User: The target is a PH domain-containing protein from Romboutsia maritimum.

Target sequence: MRKNTIVLKYKNEHSSTFKKSEIMNFEELKDWVESILNGKHTIENMIIKFAGRPKMVLVDRSEIRQIEILETRQIDVLV

Starting antibody Fv, with heavy (HC) and light (LC) chains each numbered sequentially: VH: EVKLLESGGGLVKPGGSLKLSCTASGIKIKGSILSWVRQIPEKRLEWVASIDGLDNPSYPDSVAGRFTISRDNVRNILYLQMSSLRSEDTALYYCARLFFKIYWGQGTLVTVSS VL: DIVMTQAAFSNPVTLGTSASISCRSTKSVVYENRFTLLYWYLQKPGQSPQLLIYQGSNRVSGVPNRFSSSGSGTDFTLRISRVEAEDVGVYYCAQFLEDPITFGGGTKLEIK

Predicted starting complex, target first:
């Protein structure tokens, strides 16, 4: 299974979707969310940088309700 | 444990070239933002290059066109190719991961002198 | 680019007293009015920089609580209460809000 999409669902019912191809530091984001899921200590706020635009998103660990790690395939485009 | 180890520094004449290496262990560099930061002895830290997890480089104006950052994700090595070196490039050059779980190497000294 | 400015030297301090190190940015380093993307590093003589404070005021694990950071979006102060001999070195602020990441020029803490 290839883990290429991370969905963060927040306590305020909003969500963010981060695709590997769009994130400059996707491996760091993945490591951070895996630490959270495994109950390991990690930093409270994760900086996420997007490719192709001068944008940085900061996510506070305490605001996360649910984490999904998904595989996204090109096949979905052919429907 | 994570370790970043720089090498390739040395004495070079103005106009010359050097290639620095940073060998990483304990982490995979693929998909991470990695940076080179230099320090003039006892003075300021200056960012000089980054490569993002999609392998796009970025540079400040002070080194743009003269320095090239790259990496080998298989060997887990970050590089900095420096050319057209000037006396103001004399510094201790650090390899660093600056965002999540911040790590710095010990630095490799580059001296640009006649 | 966001310019980070520090004085090159602090006033010399007596061991056991407090020291303050200032950092000023040309632009607010506050993310969405919630989080300050300001970082403090200490470089002890002969060593690489080590992180003390991340994202405004958060101490790195193992950093004593006598280190604290406060400030507004452009003006920040690192305070060291009860200065010890091991605190000698150069203190750098840095901003991670925007590329390029930029560092202050460093402030050398001196003991009387």
């Amino acid at each position: 299974m290839r883990k290429n999409t991370i969905v963060l669902k927040y306590k305020n019912e909003h969500s963010s979707t981060f695709k590997k191809s769009e994130i400059m530091n996707f491996e760091e984001l993945k490591d951070w969310v895996e630490s959270i899921l495994n109950g390991k200590h990690t930093i409270e706020n994760m900086i996420i940088k997007f490719a192709g635009r001068p944008k940085m998103v900061l996510v506070d660990r305490s605001e996360i309700r649910q984490i999904e790690i998904l595989e996204t395939r090109q096949i979905d485009v052919l429907v | 444990e994570v370790k970043l180890l720089e090498s390739g520094g040395g004495l070079v004449k103005p106009g010359g070239s050097l290639k620095l290496s940073c060998t990483a262990s304990g982490i995979k560099i693929k998909g991470s933002i990695l940076s080179w930061v230099r320090q003039i002895p006892e003075k300021r830290l200056e960012w000089v290059a980054s490569i993002d997890g999609l392998d796009n480089p970025s540079y400040p104006d002070s080194v743009a066109g003269r320095f090239t950052i790259s990496r080998d994700n298989v060997r887990n090595i970050l590089y900095l190719q420096m050319s057209s070196l000037r006396s103001e490039d004399t510094a201790l050059y650090y390899c660093a991961r600056l965002f999540f779980k911040i790590y710095w190497g010990q630095g490799t000294l580059v001296t640009v002198s006649s | 680019d966001i310019v980070m400015t520090q004085a090159a030297f602090s006033n010399p301090v007596t061991l056991g007293t407090s020291a303050s190190i200032s950092c000023r940015s040309t632009k607010s380093v506050v993310y969405e009015n919630r989080f300050t993307l300001l970082y403090w590093y200490l470089q002890k003589p002969g060593q690489s920089p080590q992180l003390l404070i991340y994202q405004g005021s958060n101490r790195v694990s193992g950093v004593p609580n006598r280190f604290s950071s406060s400030g507004s979006g452009t003006d920040f102060t690192l305070r060291i209460s009860r200065v010890e001999a091991e605190d000698v070195g150069v203190y750098y602020c840095a901003q991670f809000l925007e590329d390029p990441i930029t560092f202050g020029g460093g402030t050398k803490l001196e003991i009387k």

All structures and outcomes here are predicted by a model, with no binding measured.

What does valine in place of HC Gly53 do in the first trial?

Reply: The starting design has no reliable pose, so this CDR-H2 glycine has no known partners. The substitution is disfavored by the calculation. The pose stays uncertain, and no contact explains the result.

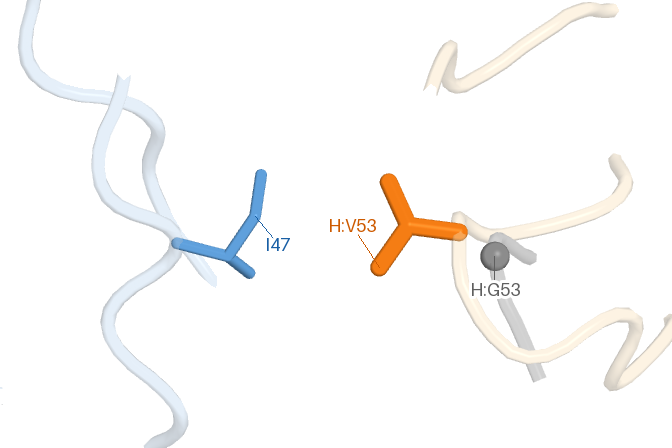
Valine (orange) in place of HC Gly53 (gray), with target Ile47 (blue) and the old binder overlaid on the new pose. Each close-up shows one of several predicted models, with close polar atoms joined by dashes; some don't hold up in repeat predictions, and the text doesn't count them.

User: And glutamine in place of LC Asp99?

Reply: The aspartate, in CDR-L3, has no assignable contacts. Predicted binding is about the same, so the starting design remains the running best. Glutamine finds no lasting partner on the target.

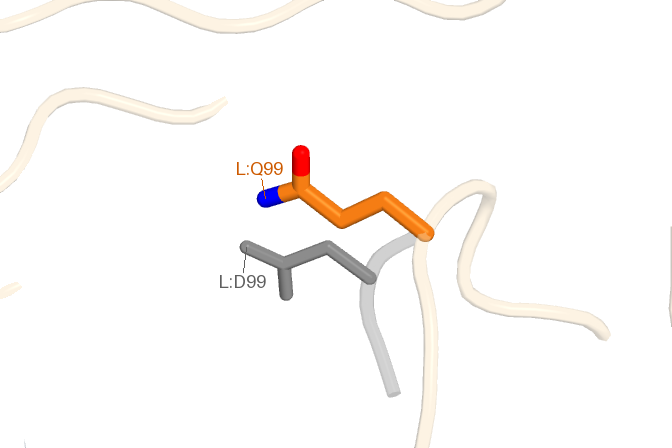
Glutamine in place of LC Asp99, with the old binder overlaid on the new pose and no target residue near enough to draw.

User: What about lysine in place of HC Gly31?

Reply: What this CDR-H1 glycine touches is unclear. Lysine is predicted to impair binding. It adds bulk and charge, but the docking is too uncertain to blame either.

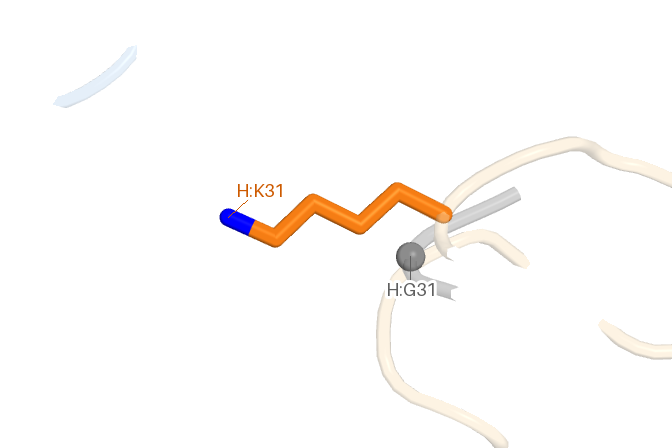
Lysine in place of HC Gly31, with the old binder overlaid on the new pose and no target residue within drawing range.

User: Leucine in place of HC Phe100?

Reply: This ring sits in CDR-H3, its partners unresolved. The calculation disfavors leucine. With neither version reliably placed, the cause is unknown.

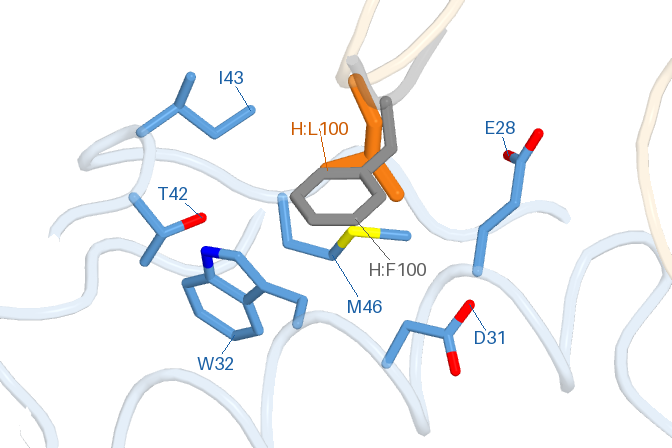
Leucine in place of HC Phe100, with target residues including Trp32, Ile43 and Met46.

User: How does lysine in place of LC Gln55 fare?

Reply: The glutamine belongs to CDR-L2 and has no established contacts. A positive side chain here is predicted to impair binding, and the complex remains too ill-defined to say why.

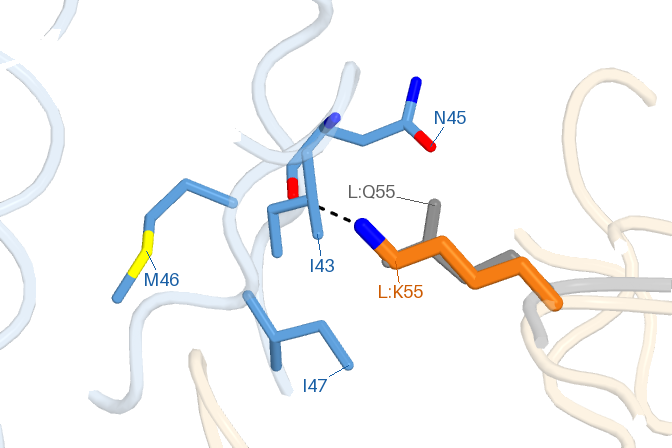
Lysine in place of LC Gln55, with target Ile43, Asn45, Met46 and Ile47.

User: Valine in place of HC Asp52?

Reply: This CDR-H2 aspartate has no clear partner either. Exchanging its charge for a branched hydrocarbon is disfavored by the calculation, and no dependable pose emerges.

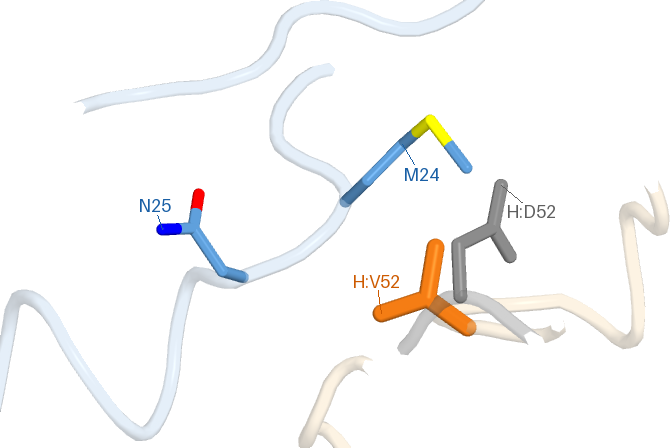
Valine in place of HC Asp52, with target Met24 and Asn25.

User: What happens with tryptophan in place of LC Leu37?

Reply: The leucine lies in CDR-L1, with its contacts undetermined. The much larger tryptophan is predicted to impair binding. Whether it crowds the target cannot be judged from so uncertain a model.

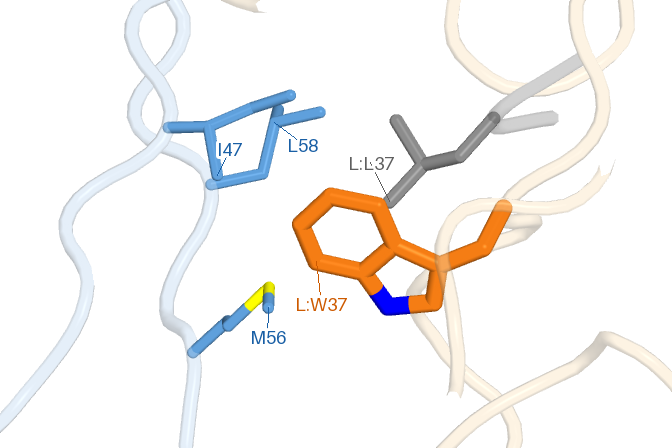
Tryptophan in place of LC Leu37, with target Ile47, Met56 and Leu58.

User: Asparagine in place of LC Tyr31?

Reply: Also in CDR-L1, the tyrosine has no defined neighbors on the target. The calculation disfavors trading its ring for a small amide, without supplying a trustworthy interface to explain it.

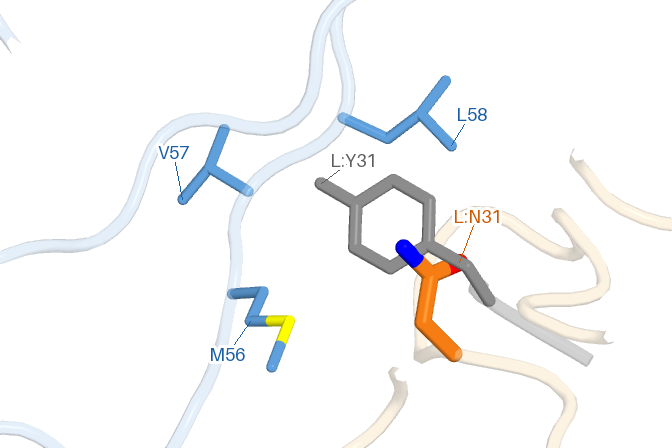
Asparagine in place of LC Tyr31, with target Met56, Val57 and Leu58.

User: And threonine in place of HC Asp52?

Reply: The aspartate's partners are still unknown. Like valine, threonine is predicted to impair binding and leaves the pose unsettled. Both remove a negative charge and branch close to the backbone, so either feature might be responsible.

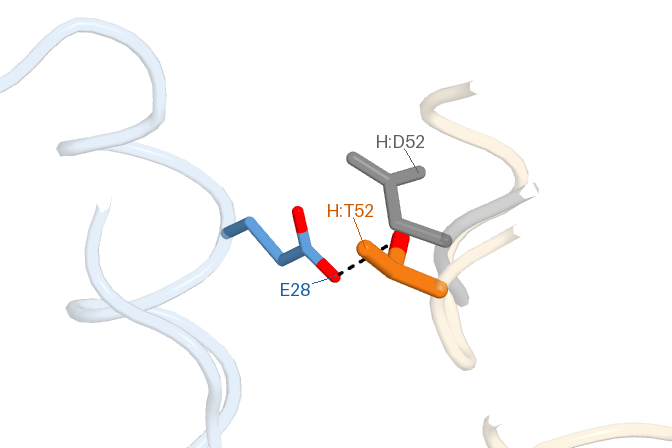
Threonine in place of HC Asp52, with target Glu28 and the old binder overlaid on the new pose.

User: Lysine in place of HC Leu54?

Reply: This CDR-H2 leucine cannot be placed against the target. Lysine is disfavored by the calculation, so the starting design is still the running best. Losing a hydrophobic side chain may matter, but no reliable contacts confirm that.

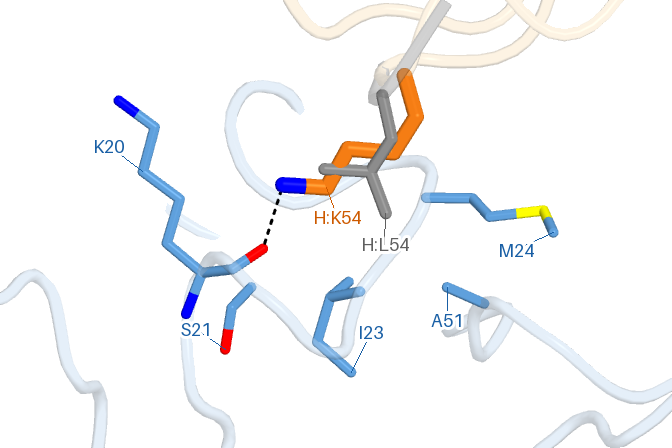
Lysine in place of HC Leu54, with target residues including Lys20, Ser21 and Ile23.

User: What about arginine in place of HC Lys101?

Reply: The lysine, in CDR-H3, has no identifiable partners. Arginine is predicted to improve binding and enters the running best. It hydrogen-bonds to target Ser35 and forms a salt bridge with target Glu44. Its broad guanidinium group can engage several partners at once, which plausibly helps settle the pose.

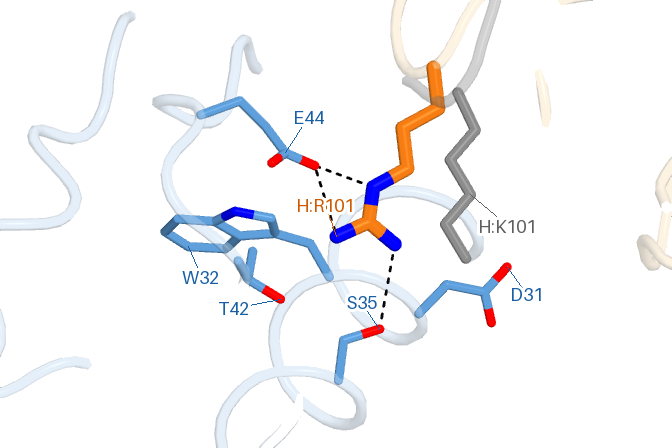
Arginine in place of HC Lys101, with target residues including Ser35 and Glu44.

User: On that design, what does arginine in place of HC Lys30 do?

Reply: This CDR-H1 lysine only grazes target Glu27. The calculation is essentially indifferent, and the lysine stays. Arginine brushes the same residue, so keeping the positive charge probably changes little.

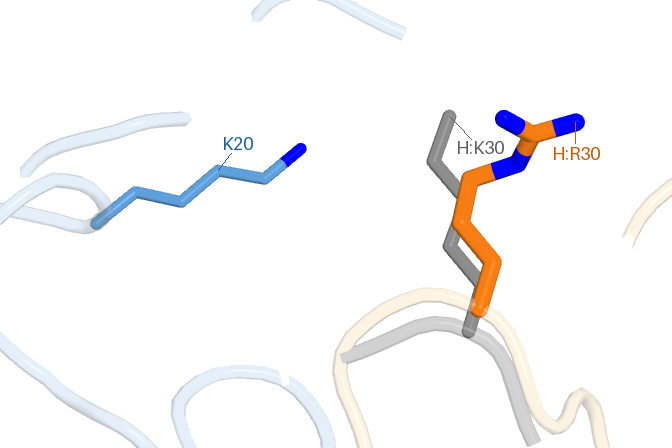
Arginine in place of HC Lys30, with target Lys20.

User: Leucine in place of HC Arg101?

Reply: The arginine holds target Ser35 and Glu44. Leucine is favored by the calculation and replaces it in the running best.

Leucine itself makes no persistent target contact, but the interface shifts elsewhere. HC Arg97 gains a salt bridge with target Asp31, and LC Phe35 settles against target Ile47 and Met56, while HC Lys28 loses its salt bridge with target Glu27. Arginine may have offered an anchor that lysine did not, with leucine then allowing a better overall fit. A residue's own contacts can thus be a poor guide to its value.

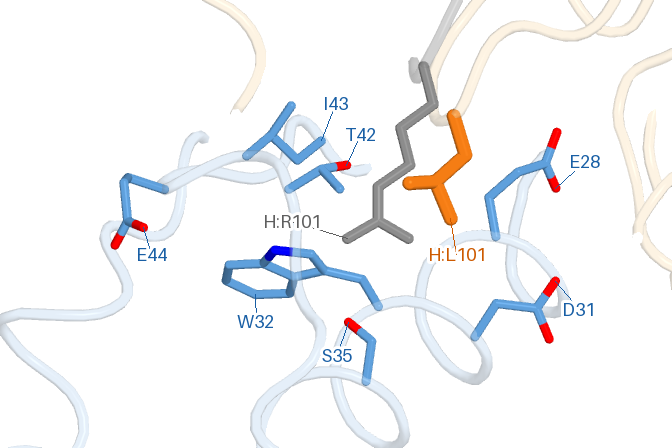
Leucine in place of HC Arg101, with target residues including Asp31, Ser35 and Glu44.

User: How about lysine in place of HC Arg97?

Reply: This CDR-H3 arginine rests against target Glu28 and pairs with target Asp31. The substitution is predicted to impair binding, so arginine is kept.

Lysine still lies against target Glu28 and forms salt bridges with both acids. However, HC Gly31 loses its backbone hydrogen bond to target Glu27, and HC Lys28 loses its packing there. Those losses in CDR-H1 seem to outweigh both the extra salt bridge and the separation of HC Lys30 from the like charge of target Lys20.

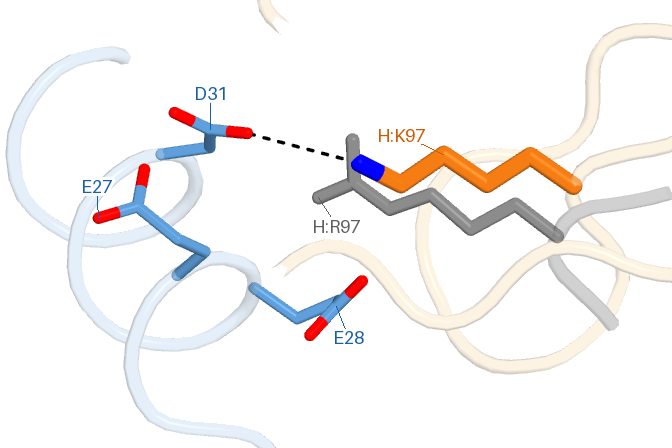
Lysine in place of HC Arg97, with target Glu27, Glu28 and Asp31.

User: And aspartate in place of HC Lys30?

Reply: In the running best, this lysine sits near two other positive residues, target Arg2 and Lys20. The calculation favors aspartate, which is carried forward. It forms a salt bridge with target Lys20, and HC Leu54 gains contact with target Ile23. Turning repulsion into attraction is the likely reason, consistent with arginine making little difference here.

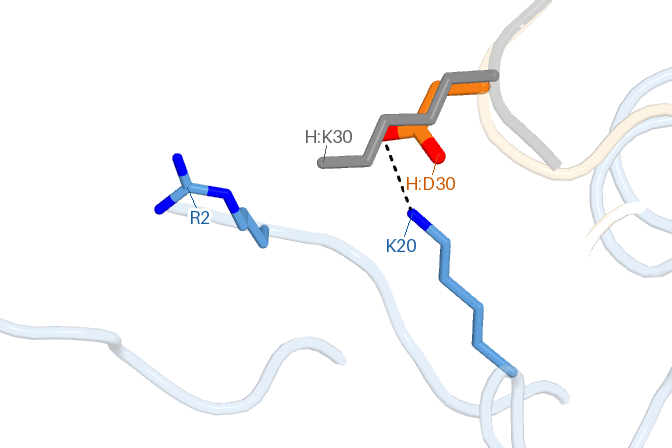
Aspartate in place of HC Lys30, with target Arg2 and Lys20.

User: Which design is best overall?

Reply: It carries aspartate in place of HC Lys30 and leucine in place of HC Lys101. The calculation favors it over the start by a large margin, and its interface is confidently predicted.

Final design: VH: EVKLLESGGGLVKPGGSLKLSCTASGIKIDGSILSWVRQIPEKRLEWVASIDGLDNPSYPDSVAGRFTISRDNVRNILYLQMSSLRSEDTALYYCARLFFLIYWGQGTLVTVSS VL: DIVMTQAAFSNPVTLGTSASISCRSTKSVVYENRFTLLYWYLQKPGQSPQLLIYQGSNRVSGVPNRFSSSGSGTDFTLRISRVEAEDVGVYYCAQFLEDPITFGGGTKLEIK

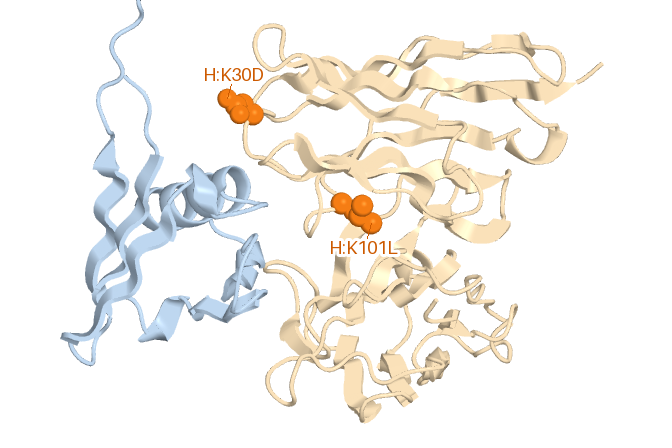
The whole final complex, with the target pale blue, the binder pale orange and the side chains that differ from the start as orange spheres.

User: What does this target want from a binder?

Reply: The predictions favor complementary charges at two heavy-chain positions: an acid at HC 30 facing target Lys20, and arginine at HC 97 against the target's helical Glu28 and Asp31. At HC 101 they prefer leucine to either basic residue.

They also favor keeping HC Gly31 and Gly53, whose lack of side chains probably lets the backbones meet. In the final model, the former hydrogen-bonds to target Phe26 and Glu27, and the latter to target Met24. Nearby, HC Ile33 and Asp52 lie against target Met24, and HC Leu54 against target Ser21 and Ile23.

Aromatic and hydrophobic side chains carry much of the remaining modelled interface. HC Phe100 covers target Ile43 and Met46, HC Phe99 meets target Lys49, and LC Tyr54 touches target Ile43. LC Tyr31, Phe35 and Leu37 gather on the target's strands around Ile47 and Met56. Hydrogen bonds link LC Gln55 to target Asn45, LC Tyr31 and Arg34 to the backbone of target Met56, and LC Ser61 to target Thr42.

The predictions argue against a positive charge at HC 30 and lysine at HC 97. They also disfavor lysine at HC 31, HC 54 or LC 55, valine at HC 53, valine or threonine at HC 52, leucine at HC 100, asparagine at LC 31 and tryptophan at LC 37, though those trials all lack a reliable pose.